# A minibinder for an archaeal TATA-box-binding protein

The target is the TATA-box-binding protein of Candidatus Nitrosotenuis uzonensis.

Target sequence: MQKIVIDFVNVVATTCLRKQIDLENMATKLPNAELNTSKFPGIILKIKNPRATALIFSSGALICTGTQSVLQARQTTNKVIEMLSNAGYNGSAARIRIENIVVSVNYGRQINLDKCARVLPRCMYEPEQFPAVFYRMGNPIATTLIYKTGKLVCTGLNTEKKIILAITTMERQLLEKQLFV

Starting binder sequence: NEYVFLASLRATMKLAFEINKDSPKAASYVRYAARYLLREAGASGETYKMAEEIFEEVKKEFEASQ

All structures and binding effects described here are computed predictions, and none has been measured.

## Round 1: A7T

Assuming the binder acquires A7T, the complex is predicted to be far less stable. In the parent sequence, A7 of helix 1 rests against target V12 and T65. The variant cannot be placed reliably on the target, so its contacts are unknown. Threonine adds both a branch and a hydroxyl group, and either could be responsible. The parent keeps A7.

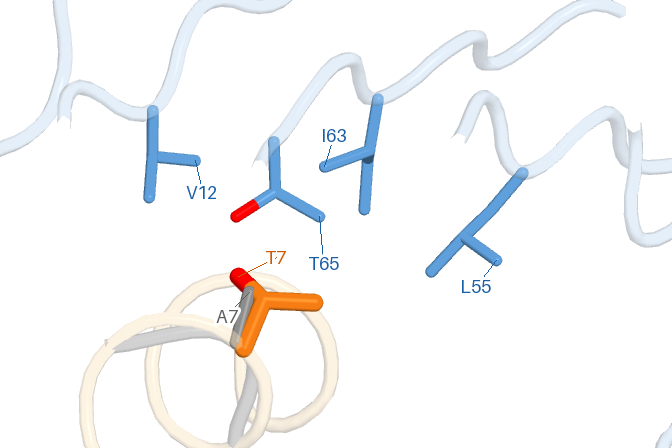
A7T overlaid on the parent's pose, with the old side chain in gray, the new one in orange, and target V12, L55, I63 and T65 in blue. Throughout, dashed lines are the polar contacts of just the one model drawn; only those that persist from model to model count as bonds in the text.

## Round 2: Y29S

Upon Y29S, the complex is expected to form about as readily. Binder Y29, in helix 2, lies across the target loop residues Q129, F130 and P131. Serine still touches F130 and forms a hydrogen bond to the Q129 backbone, while binder A16 and N20 now meet target F130 and P131, respectively. These gains may compensate for the missing ring. The mutation is not carried forward.

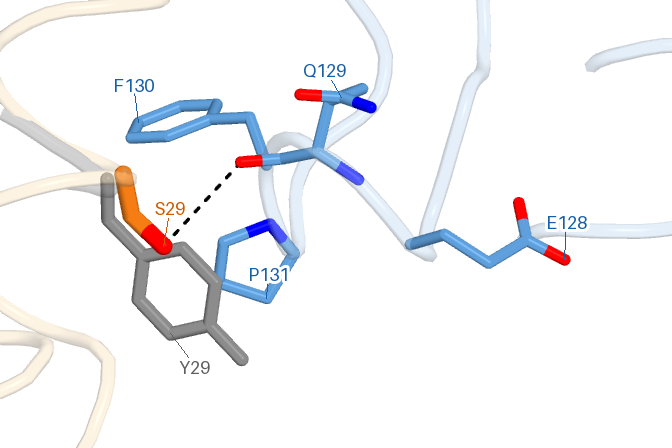
Y29S beside target E128, Q129, F130 and P131.

## Round 3: Y3W and K25R

When Y3W and K25R are introduced, the modelled complex is little different. In helix 1, tryptophan keeps the tyrosine's contacts with target F40, P41 and F57 and extends to I63. In a binder loop, K25 only grazes target E128, whereas arginine forms a hydrogen bond to its backbone. There seems to be room for a larger ring at position 3, but the pair brings no clear benefit and is set aside.

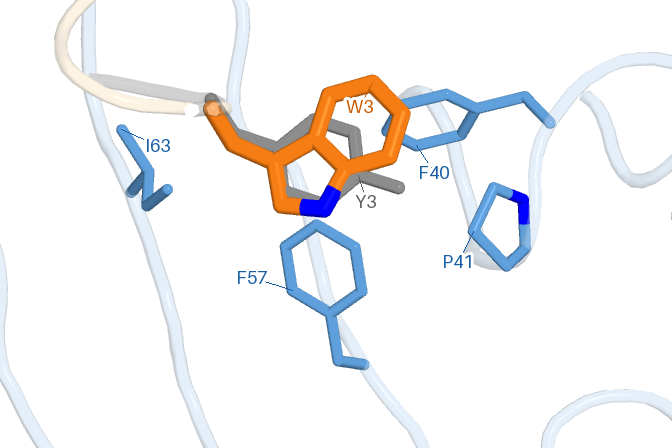
Y3W with target F40, P41, F57 and I63.

## Round 4: Y3I and Y29F

Together, Y3I and Y29F greatly weaken predicted binding. The first removes the ring that meets target F40, P41 and F57, and the second removes a hydroxyl beside the target's Q129–P131 loop. No dependable bound structure emerges, and the loss cannot be assigned to either mutation alone. Both tyrosines stay.

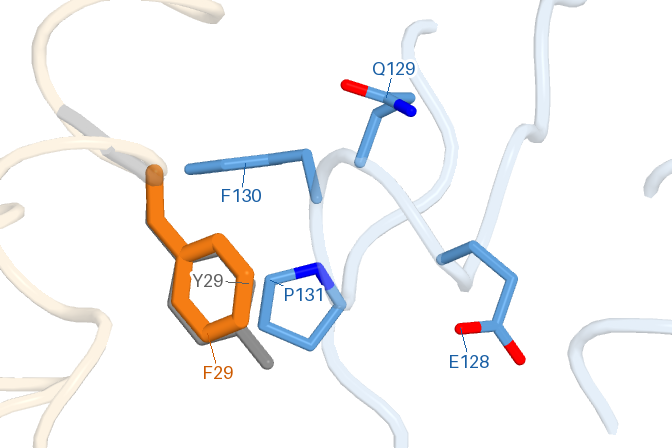
Y29F overlaid on the parent's pose, near target E128, Q129, F130 and P131.

## Round 5: A7V

For A7V, the prediction is an essentially neutral change. Valine contacts target V12 and T65, just as alanine does. Since valine and threonine have nearly the same shape, bulk is an unlikely explanation for round 1. The cost of burying threonine's hydroxyl without a suitable partner is more plausible. The parent sequence is unchanged.

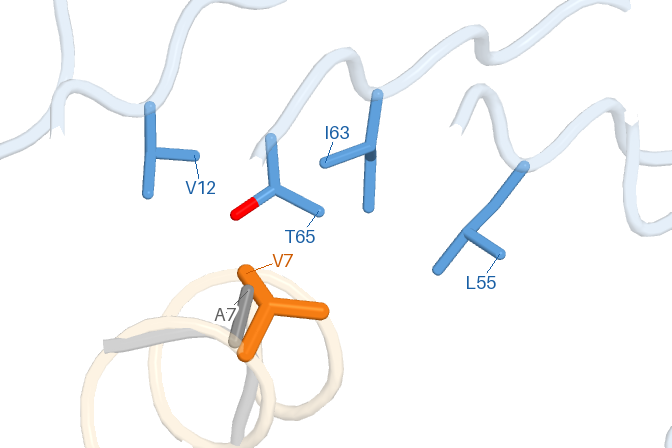
A7V among target V12, L55, I63 and T65.

## Round 6: Y29I

Relative to the parent sequence, Y29I makes the computed interaction far weaker. The variant has no reliable placement, so the fate of the contacts with target Q129, F130 and P131 is unknown. Serine's tolerance shows that the ring is dispensable. Isoleucine may fare poorly because it offers the loop neither a flat face nor a side-chain hydrogen bond. Y29 is retained.

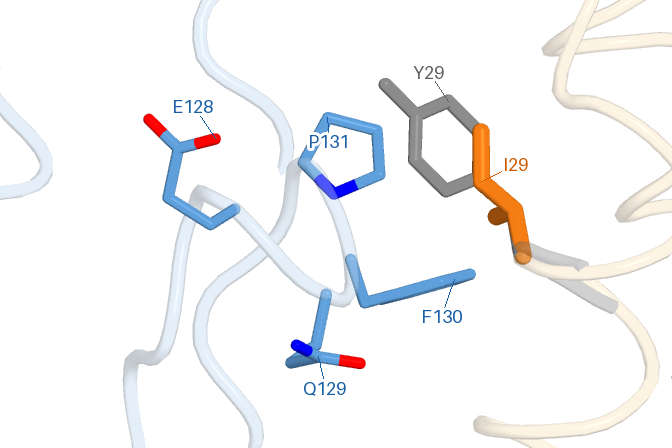
Y29I overlaid on the parent's pose, with target E128, Q129, F130 and P131.

## Round 7: E40L

Assuming the binder acquires E40L, the complex is predicted to be far more stable. Binder E40, in helix 2, makes a salt bridge with target R136 and a hydrogen bond to T143. Leucine gives up both and lies against R136. Meanwhile, binder L37 gains contact with target F134 as binder Y32 loses it.

A charged group must shed water to enter an interface, and a salt bridge does not always repay that cost. Leucine may do better by covering the arginine side chain without burying a carboxylate. E40L enters the parent sequence.

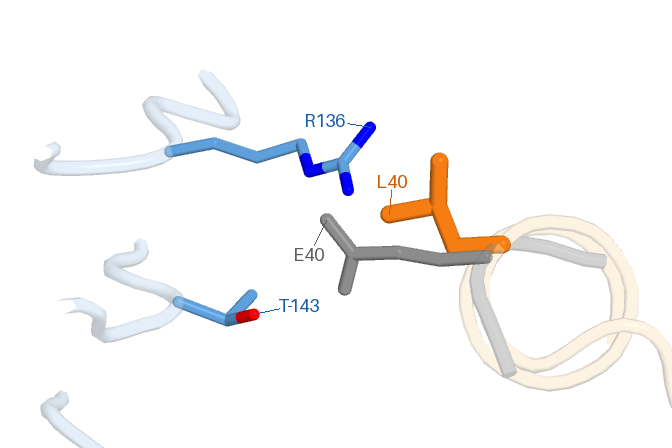
E40L beside target R136 and T143.

## Round 8: L15A

Upon L15A, the complex is expected to form less readily. Binder L15 reaches from helix 1 to S104 and V153 on the target's strands. Alanine touches V9 and V153 but misses S104. Binder A7 and A11 gain contacts with target V12 and V102, while binder K25 loses the hydrogen bond it makes to the target E128 backbone in the current parent. A methyl group probably covers this largely nonpolar patch too thinly. L15 stays.

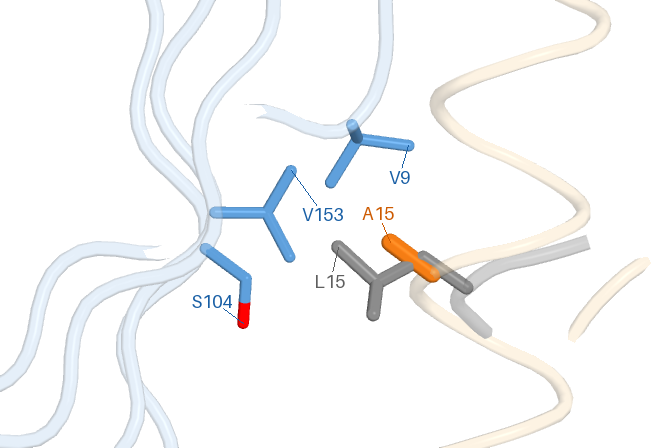
L15A with target V9, S104 and V153.

## Round 9: N1M and Y29A

When N1M and Y29A are introduced, the modelled complex is much weaker. The binder's first residue is marginal in both forms, brushing target I63 as asparagine and E99 as methionine. Alanine at position 29 keeps target F130 but loses Q129 and P131, and it cannot supply serine's hydrogen bond. Y29A is thus the likelier cause, although it is not tested alone. Neither mutation is kept.

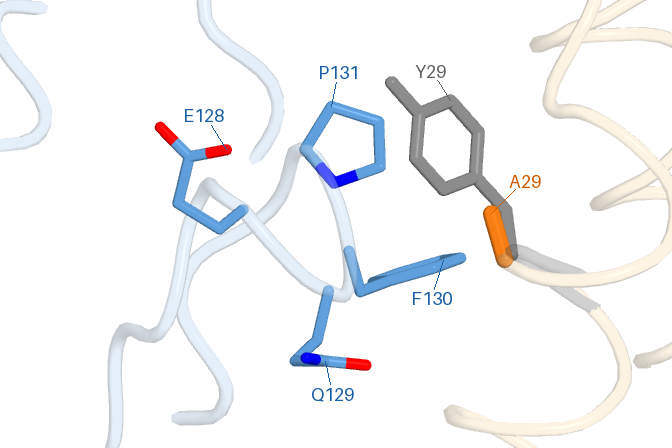
Y29A facing target E128, Q129, F130 and P131.

## Round 10: S8Y and K25R

The combination of S8Y and K25R weakens predicted binding. Binder S8, in helix 1, forms a hydrogen bond to target N100, whereas tyrosine merely leans on that residue. Arginine preserves the bond to the target E128 backbone, and binder L37 parts from target F134. Because K25R also appears in the neutral pair of round 3, suspicion falls on the loss of serine's bond. The parent sequence stands.

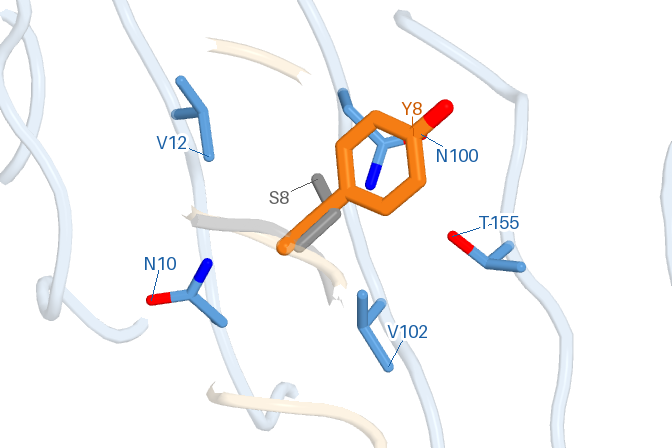
S8Y among target N10, V12, N100, V102 and T155.

## Round 11: Y29K

For Y29K, the prediction is a setback. Of the tyrosine's target partners, lysine retains only F130. Binder A16 and N20 meet the target loop as they do with serine, but nothing replaces the contact with Q129, which may explain the difference. Binder L15 also loses target S104, and binder K25 loses its bond to target E128. The mutation is dropped.

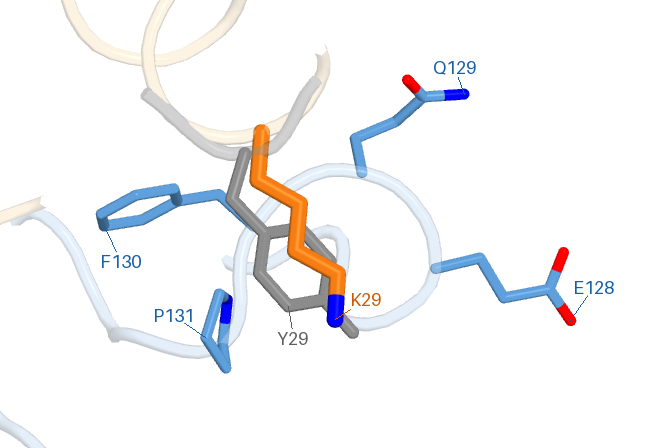
Y29K alongside target E128, Q129, F130 and P131.

## Round 12: A16P

Relative to the parent sequence, A16P makes the computed interaction far weaker. Binder A16 scarcely reaches target F130 and Y147, and proline does contact F130 more fully. However, proline lacks the amide hydrogen that a helix needs and probably distorts helix 1.

Distant changes fit that reading. Binder V4, L15 and L37 lose target V12, S104 and F134, respectively, while the binder A7 backbone bonds to target T65 and binder Y32 regains F134. The proline is rejected.

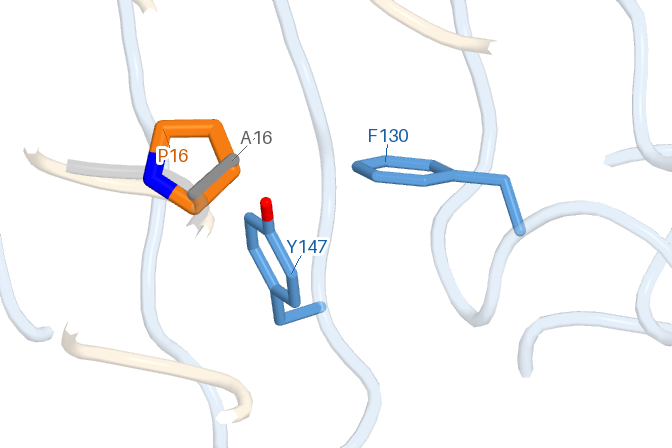
A16P near target F130 and Y147.

## Round 13: A16L and K25N

Assuming the binder acquires A16L and K25N, the complex is predicted to be more stable. Leucine, which suits a helix, spans the distance to target F130 and L145. Asparagine gives up the bond to the target E128 backbone and makes no lasting contact. Elsewhere, binder L15 gains target V9, binder V4 loses target V12, and binder Y32 replaces L37 against target F134.

Filling a hydrophobic gap at position 16 is the more plausible source of the gain, but the two effects are not separated. Both mutations join the parent sequence.

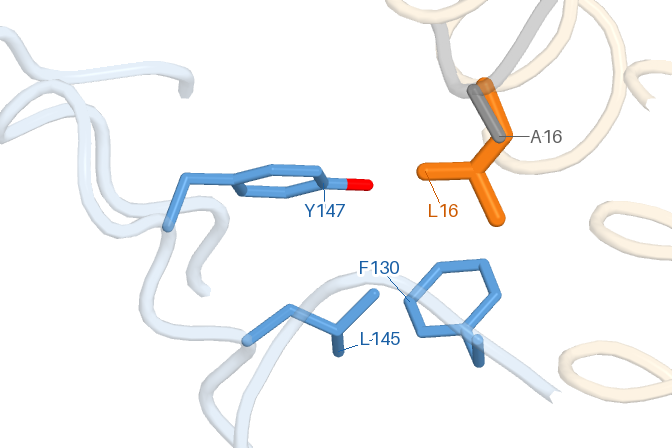
A16L with target F130, L145 and Y147.

## Round 14: V4L

Upon V4L, the complex is expected to form far less readily. Binder V4, early in helix 1, sits against target I63 and E99. Leucine keeps both and adds T14, so the contacts do not explain the loss. Crowding by the longer side chain is one possibility. V4 remains.

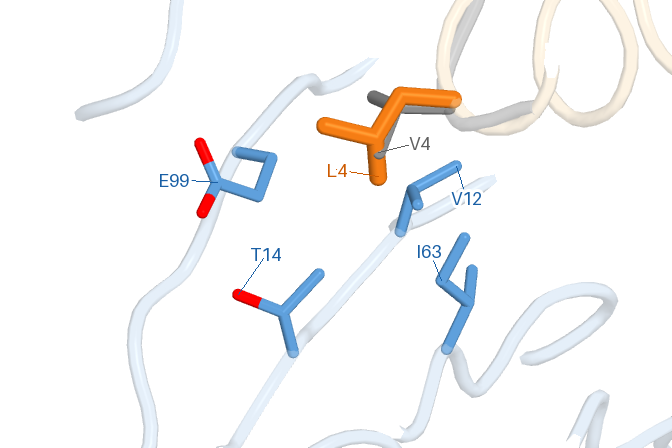
V4L among target V12, T14, I63 and E99.

## Round 15: Y32K

When Y32K is introduced, the modelled complex is about as tight as before. Binder Y32, in helix 2, touches target M124, Q129, F130 and F134 and forms a hydrogen bond to E126. Lysine retains only Q129, and binder I19 loses target K151. The contacts do not account for this tolerance, though the positive charge may suit the nearby target glutamates. The parent keeps Y32.

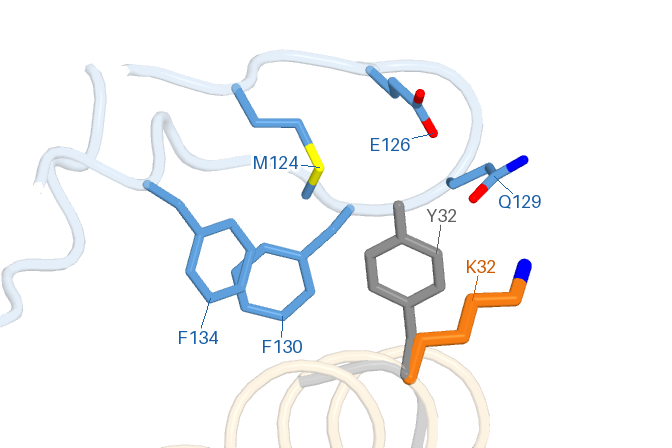
Y32K with target M124, E126, Q129, F130 and F134.

## Round 16: K60E

K60E has no appreciable effect on predicted binding. Position 60 lies in binder helix 3, where neither lysine nor glutamate makes a persistent contact with the target. The charge reversal is presumably too remote to matter, and it is not adopted.

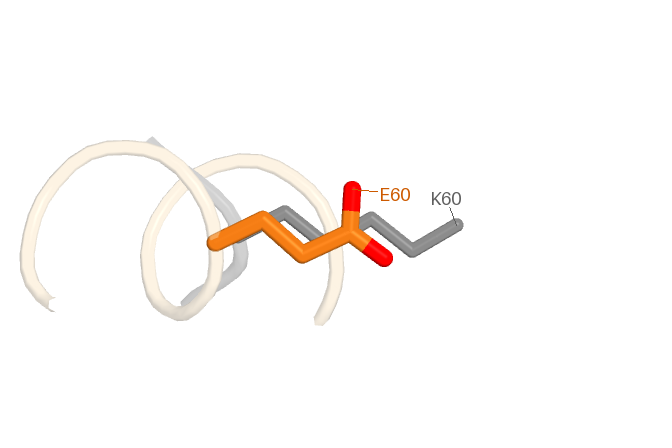
K60E, with no target residue close enough to be drawn.

## Round 17: I19F and N20I

For I19F with N20I, the prediction is a large setback. In helix 1 of the parent, I19 rests on target Y147 and K151, and N20 skims target P131 and Y147. The variant yields no trustworthy bound structure. The ring may crowd the site, or isoleucine may be ill suited to position 20, but the pair cannot distinguish these causes. Both mutations are discarded.

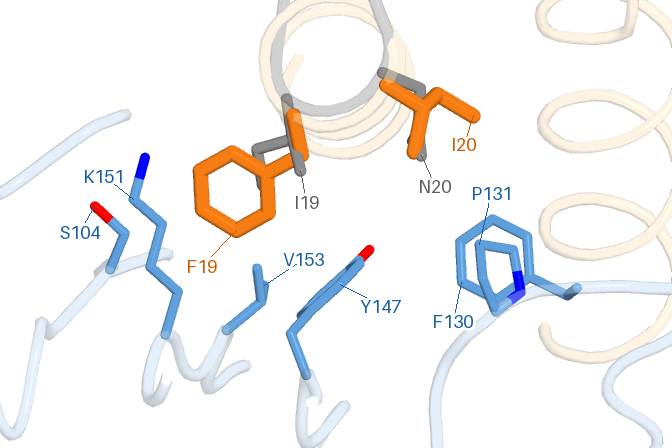
I19F and N20I near target S104, F130, P131, Y147, K151 and V153.

## Round 18: N20H

Relative to the parent sequence, N20H makes the computed interaction stronger. Where asparagine makes only glancing contact, histidine settles against target P131 and Y147 and forms a hydrogen bond to Y147. Its flat, polar ring probably suits a site that offers both ring surfaces and a hydroxyl. N20H is carried forward.

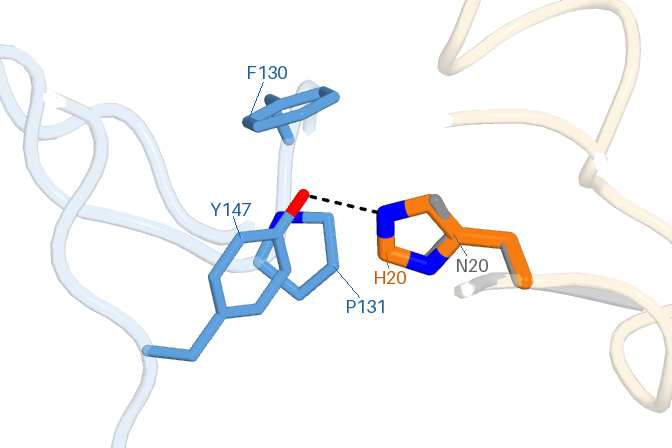
N20H beside target F130, P131 and Y147.

## The resulting design

The best design carries A16L, N20H, K25N and E40L. It is predicted to bind far better than the starting sequence, and its interface is modelled with confidence.

Final binder sequence: NEYVFLASLRATMKLLFEIHKDSPNAASYVRYAARYLLRLAGASGETYKMAEEIFEEVKKEFEASQ

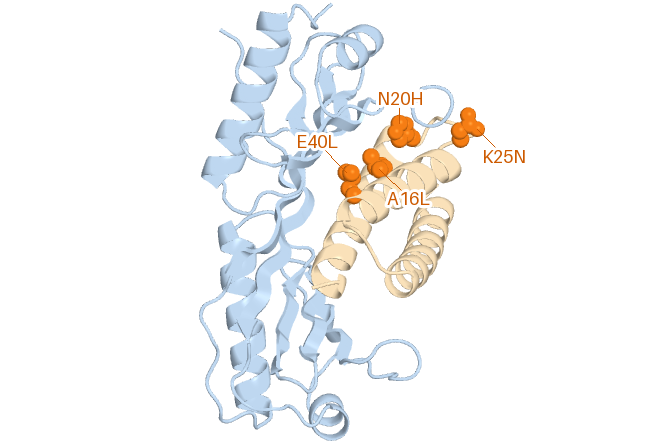
The final complex, with the target in pale blue, the binder in pale orange, and the side chains that differ from the start as orange spheres.

## What the target asks of a binder

The predictions favor an interface carried by helices 1 and 2. Helix 1 begins with an aromatic residue at position 3, against target F40, P41 and F57. Compact side chains follow: valine at 4, alanine or valine at 7, and serine at 8 to bond with target N100. Further along, larger nonpolar groups are favored, with leucine at 15 over target V9 and V153, leucine at 16 against F130 and L145, and isoleucine at 19 against Y147 and K151. Histidine at 20 adds packing and a hydrogen bond at target Y147.

In helix 2, position 29 does best with tyrosine or serine, both of which engage target Q129 as well as F130. Binder A33 and Y36 meet target F134 but are untested, and position 32 tolerates lysine despite the tyrosine's extensive contacts. At 40, leucine against target R136 is strongly preferred to a salt-bridging glutamate.

The predictions disfavor leucine at 4, threonine at 7, alanine at 15, proline at 16, and isoleucine or lysine at 29. S8Y, Y29A, Y3I with Y29F, and I19F with N20I also call for caution, although the evidence against them comes only from paired mutations.